# Designing a minibinder for a thioredoxin family protein from Actinomycetota

Target sequence: MRIDLLHVADCPNLVVSRDRVVMALGRAGAAATVHEREVTTPEEAERSGMSGSPTILIDGLDPFRGAGPSLTCRLYRSGDTVEGAPPLDALIEAFTR

Starting binder sequence: QSMEQLVKMMGPSFSDEGNAVIKKVFKELKAGKKISKKEEKAFLKGLPKKEAKRLKEFLEFLKEKAAA

This is the structural model for those sequences.
């Protein structure tokens, strides 16, 4: 399984997202390679599939259904809260499928 | 992902001090030792506040995985 962590320069949510990806892989018992990639232009966002920063791709597919290529901050919903990083529980679920 | 692989993936994103704590805790957990709350607090005291919060979360994860 290949995981891409796509982000913009100085993304404030990169560290939290990386932490969650690692912990979710451990919880799901999934074997994967994790590839971080900085995306800097709209053309790169379109080619890579980055739908706001950060974006997680599992074998090239966005499990959270991004709204289209974007260099902006991405929002993730967890129940009644909204945050800038994918929720741990959602990542575990996505890595278990 | 084995606990060793998770430590290798996570450790470089911490300071040298934070990574050293991770390695120390991993060795103790691998030897079957428990980490007291007092020890954990002492490990975190020397770190920047944001890094200490991250490290506390990861150490709790390691303790949970070792108990499984």

All structures and binding effects described here are predicted by computer, not measured in a laboratory.

## Step 1

Q: What does L6Y do in the binder's first helix?

A: Predicted affinity increases. L6 lies against target V22 and G26, whereas Y6 keeps only V22. Binder M10 gains target M23 and binder R54 gains target V16, but binder Q1 loses a backbone hydrogen bond to target A32, and binder K53 nears the like-charged target R20. These mixed changes offer no clear explanation. The variant becomes the parent sequence, the best design so far, on which further replacements are made.

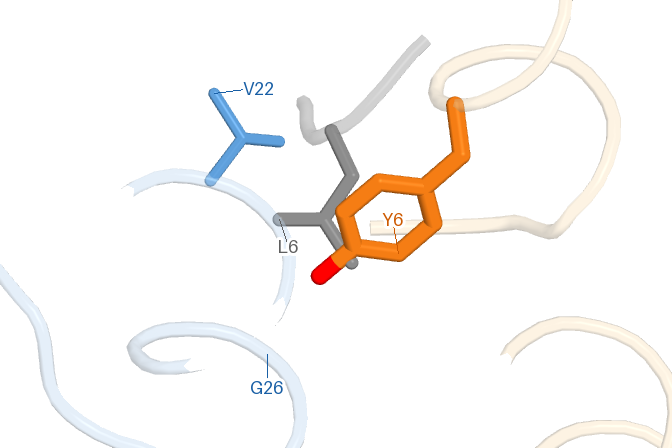
L6Y beside target V22 and G26, with the old side chain gray, the new one orange and target residues blue. Each close-up shows one of several predicted models, with close polar atoms joined by dashes; a bond that most other predictions lack is treated as absent in the text.

## Step 2

Q: How does F58I + E64R fare in the binder's fourth helix?

A: Predicted affinity falls sharply, and the binder cannot be placed with confidence. In the parent sequence, F58 rests on target M23 and E64 forms a salt bridge with target R27. Arginine would turn that attraction into repulsion, though losing the ring at 58 may also matter. Neither replacement is kept.

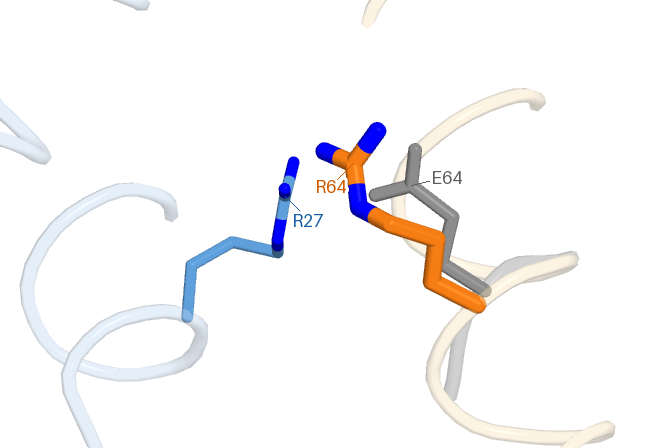
E64R near target R27, with the variant laid onto the earlier pose.

## Step 3

Q: What follows from Y6P + E57S + F58K + E64D?

A: There is a large decrease in predicted affinity, with no reliable pose. Proline can disrupt the helix that meets target V22, serine cannot keep E57's salt bridge to target R20, lysine brings charge beside the nonpolar target M23, and aspartate has less reach toward target R27. Any could contribute, and the parent sequence stays.

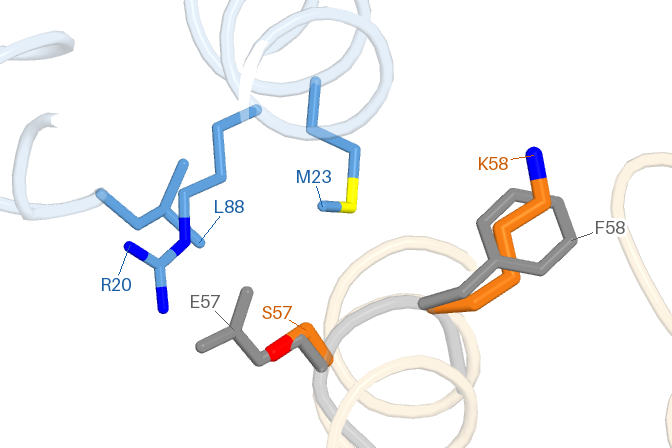
F58K and E57S near target R20, M23 and L88, with the variant laid onto the earlier pose.

## Step 4

Q: What happens with M10Y + E57H, in the first and fourth helices?

A: Predicted affinity decreases steeply, leaving the binder's placement uncertain. The flexible M10 fits against target D19, V22 and M23, where a rigid ring may be harder to accommodate. Histidine also removes the negative charge that pairs with target R20. The effects cannot be separated, and both replacements are dropped.

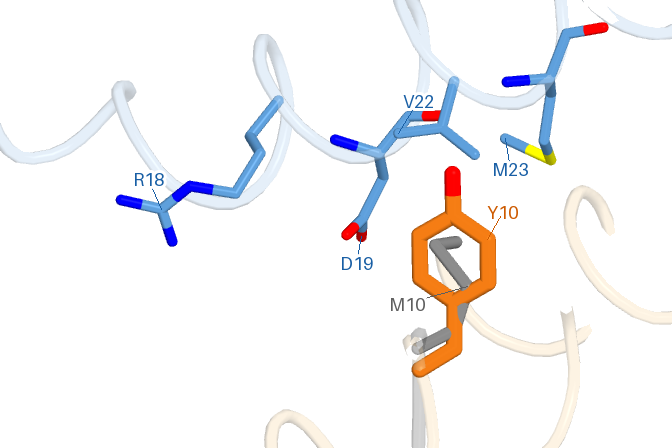
M10Y near target R18, D19, V22 and M23, with the variant laid onto the earlier pose.

## Step 5

Q: How does the binder respond to M10F + S15Q + E28L + R54Q?

A: Predicted affinity falls a long way, and no dependable pose emerges. Binder S15 and E28 have no lasting target contact in the parent sequence. R54, however, touches target V16 and forms a salt bridge with target D19, which neutral glutamine cannot do. That loss or the ring at 10 could be responsible. Nothing carries forward.

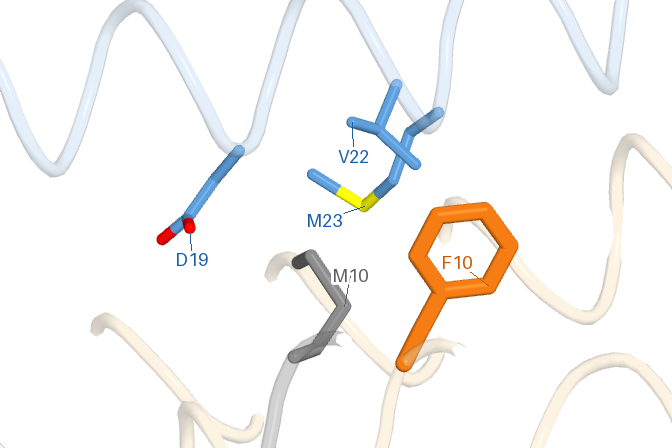
M10F near target D19, V22 and M23, with the variant laid onto the earlier pose.

## Step 6

Q: What is the effect of F61M + E64L in the fourth helix?

A: Predicted affinity decreases greatly, and the pose shifts. F61 spans target M23, G26 and R27, while M61 reaches only M23 and G26. L64 gives up the salt bridge, so both positions let go of target R27, a plausible cause. Binder Y6 trades target V22 for G26, and new contacts from binder Q1 and M9 apparently do not compensate. The parent sequence stands.

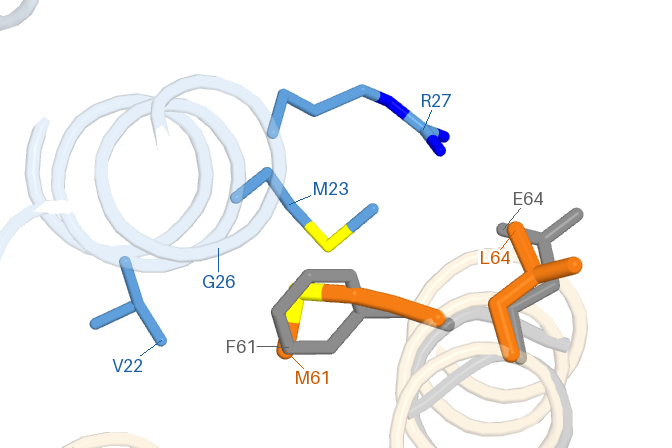
F61M and E64L near target V22, M23, G26 and R27, with the old binder laid onto the new pose.

## Step 7

Q: Where does M10E + E57Y + F61D + E64Q lead?

A: It brings a large fall in predicted affinity, without a trustworthy pose. E10 and D61 put charges where nonpolar side chains cover target V22, M23 and G26, and E10 would face the like-charged target D19. Y57 and Q64 cannot sustain the salt bridges to target R20 and R27. No single cause stands out, and the set is discarded.

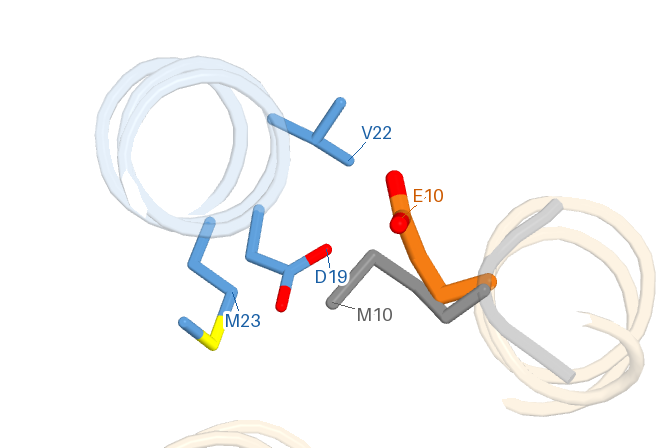
M10E near target D19, V22 and M23, with the variant laid onto the earlier pose.

## Step 8

Q: What does M10F + L29K do?

A: Predicted affinity falls steeply. F10 touches target D19, V22 and M23 just as methionine does, and position 29, in the binder's second helix, has no stable target contact either way. Binder E64 loses its packing against target R27, but the contacts explain little. The ring may fit poorly, or lysine may unsettle the binder's fold. Neither is retained.

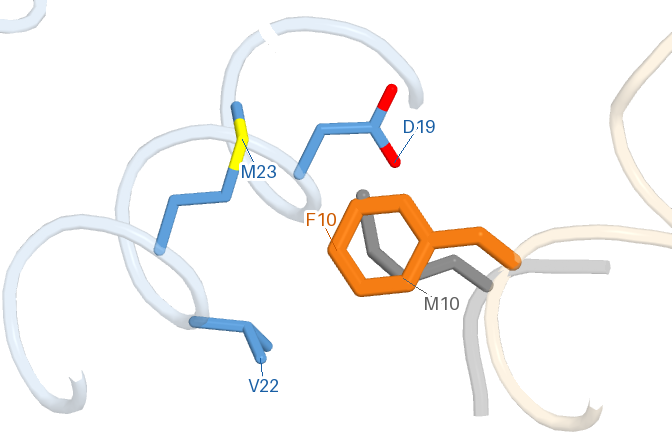
M10F beside target D19, V22 and M23.

## Step 9

Q: What comes of F61Y on its own?

A: Predicted affinity decreases sharply, and the pose becomes uncertain. Tyrosine adds only a hydroxyl to the ring that covers target M23, G26 and R27. The site therefore seems to lack either room or a hydrogen-bonding partner for that group. F61 remains in the parent sequence.

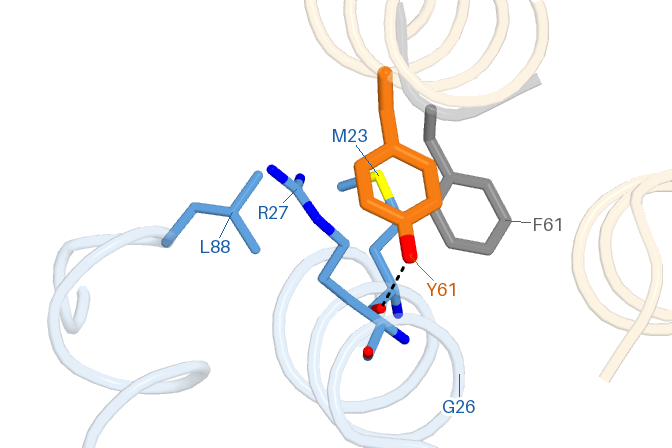
F61Y with target M23, G26, R27 and L88.

## Step 10

Q: How does Y6L + F58M + F61L + E64V compare with the parent sequence?

A: Predicted affinity falls far below it, with no convincing placement. L6 restores the starting residue beside target V22. The other replacements remove both rings from target M23 and the salt bridge from target R27. All the new side chains are hydrophobic, which suggests that nonpolar character alone is insufficient here. The set is dropped.

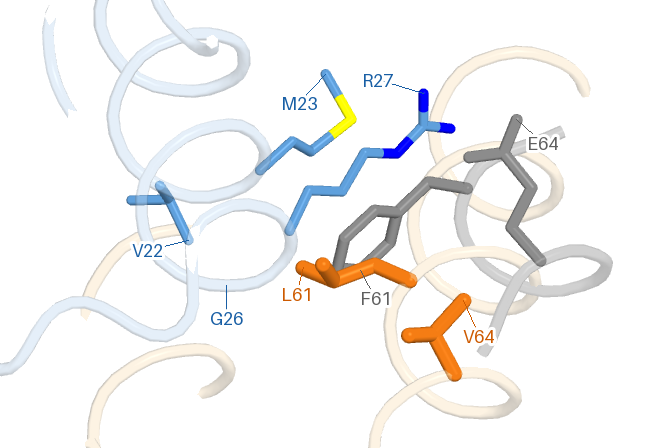
F61L and E64V with target V22, M23, G26 and R27.

## Step 11

Q: What does Y6L + M10A do in the first helix?

A: Predicted affinity rises. L6 touches target G26 as well as V22, while A10 keeps V22 and releases D19 and M23. Binder Q1 touches target A31 and regains its hydrogen bond to A32, and binder M9 reaches target V34. Binder K53 leaves target R20, though E57's salt bridge there and R54's contact with target V16 also go.

This variant differs from the starting binder only by M10A and outranks it, so alanine earns credit, perhaps by letting the helix settle more comfortably. It becomes the parent sequence.

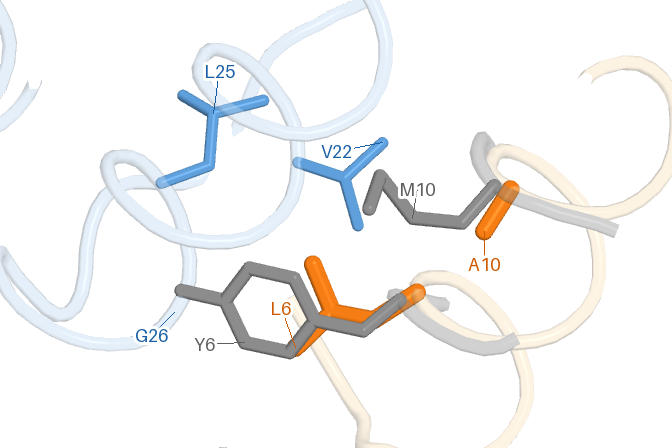
Y6L and M10A near target V22, L25 and G26, with the old binder laid onto the new pose.

## Step 12

Q: What results from L6Y + G11S + F26L + E28L?

A: Predicted affinity increases. Y6 covers target V22 and G26, as leucine does. Binder positions 11, 26 and 28 make no sustained target contact before or after, so any effect is probably indirect. Binder S13 gains target V15, while binder Q1, E57 and F58 lose packing against target A31, M23 and V22, respectively. Tyrosine helps in step 1, but its share here is unknown. All four replacements enter the parent sequence.

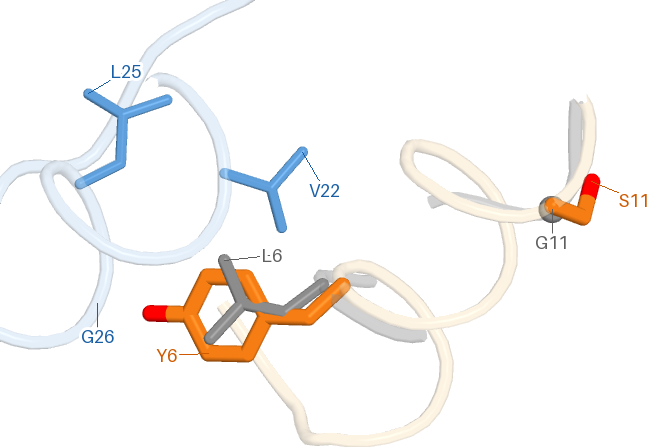
L6Y and G11S near target V22, L25 and G26.

## Step 13

Q: How does A10L + F14H turn out, in the first helix and the following loop?

A: Predicted affinity decreases markedly. L10 reaches target R18 and D19 as well as V22, but H14 loses phenylalanine's contact with D19. Binder P12 leaves target R18, and binder S13 loses its packing and backbone hydrogen bond with target V15. Either added bulk at 10 or the more polar ring at 14 may displace this stretch. Both are set aside.

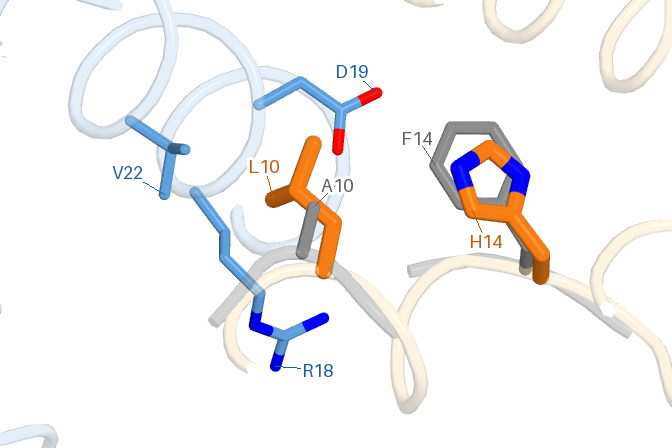
A10L and F14H near target R18, D19 and V22.

## Step 14

Q: What does Q1M do at the binder's N terminus?

A: Predicted affinity is essentially unchanged. Q1 hydrogen-bonds to the backbone of target A32, whereas M1 leans against target A31. The polar and nonpolar contacts appear to be a roughly even trade, and the parent sequence keeps Q1.

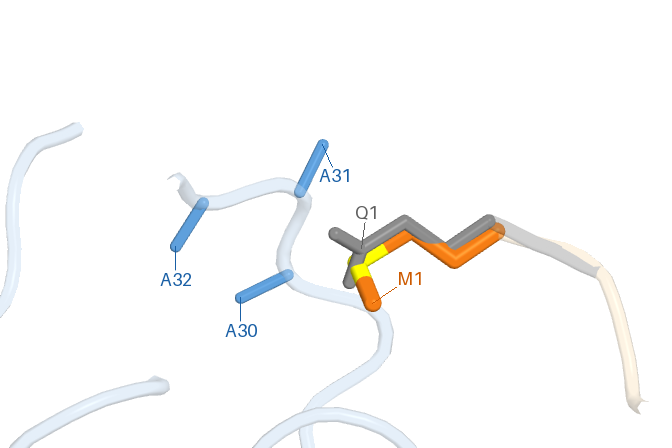
Q1M beside target A30, A31 and A32.

## Step 15

Q: What is the outcome of P12E + F58I + F61H + E64D?

A: Predicted affinity falls heavily, and the binder takes a different pose. E12 loses proline's contact with target R18, and D64 makes no salt bridge to target R27. I58 keeps target M23 and adds D19, but H61 leaves target M23, G26 and R27 for L88. Losing these anchors together probably permits the move. None of the replacements is kept.

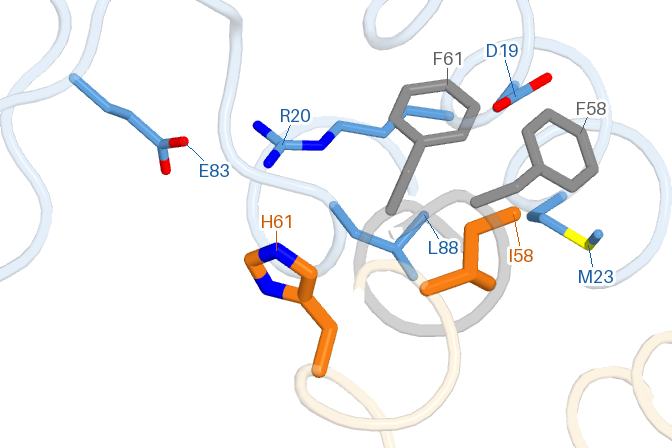
F61H and F58I near target D19, R20, M23, E83 and L88, with the old binder laid onto the new pose.

## Step 16

Q: What does E57I do in the fourth helix?

A: Predicted affinity decreases. E57 only grazes target M23, while I57 sits against it, so the added contact does not explain the result. Glutamate may offer useful charge near target R20, or favor the helix more than branched isoleucine does. E57 stays.

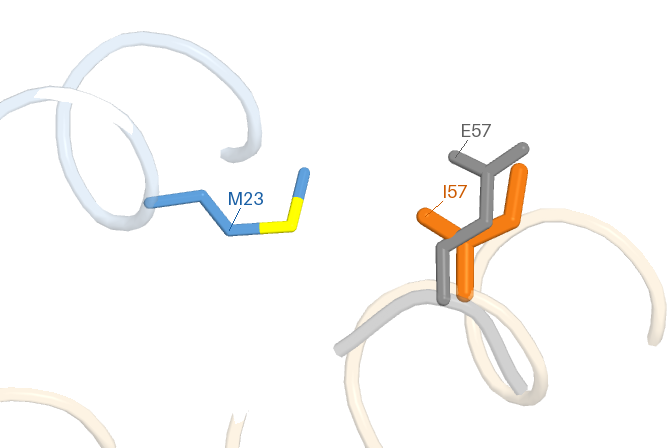
E57I beside target M23.

## The final design and what the target favors

The best design overall comes from step 12 and carries L6Y + M10A + G11S + F26L + E28L relative to the start. Its predicted affinity is much higher, and its interface is modelled with confidence.

Final binder sequence: QSMEQYVKMASPSFSDEGNAVIKKVLKLLKAGKKISKKEEKAFLKGLPKKEAKRLKEFLEFLKEKAAA

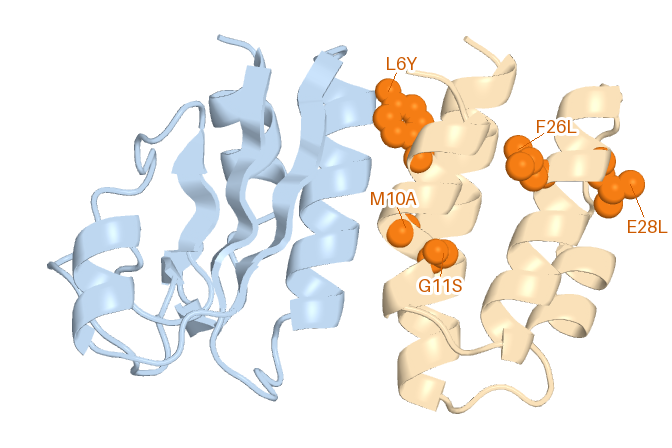
The final complex, with the target pale blue, the binder pale orange and side chains that differ from the start as orange spheres.

The predictions favor a binder that covers the target helix running from V15 to R27. On one side, binder Y6, M9 and A10 meet target V22, with Y6 also covering G26. Tyrosine is preferred to leucine at 6 where tested alone. Position 10 does best with a small side chain, and every variant placing a ring, leucine or glutamate there fares poorly, though always alongside other replacements.

On the other side, the predictions favor binder F58 and F61 over target M23, with F61 extending across G26 and R27. Position 61 appears to need a nonpolar ring, since even an added hydroxyl is costly.

Around this patch, the favored design has a positive R54 for target D19, a negative, long-reaching E64 for target R27, and K65 hydrogen-bonded to the backbone of target G26. Binder P12, S13 and F14 hold the region of target V15, R18 and D19, with S13 supplying hydrogen bonds. Position 1 accepts glutamine or methionine. The predictions argue against isoleucine at 57 and, with less certainty about individual causes, against putting charges on the nonpolar patch or removing the salt bridges to target D19 and R27.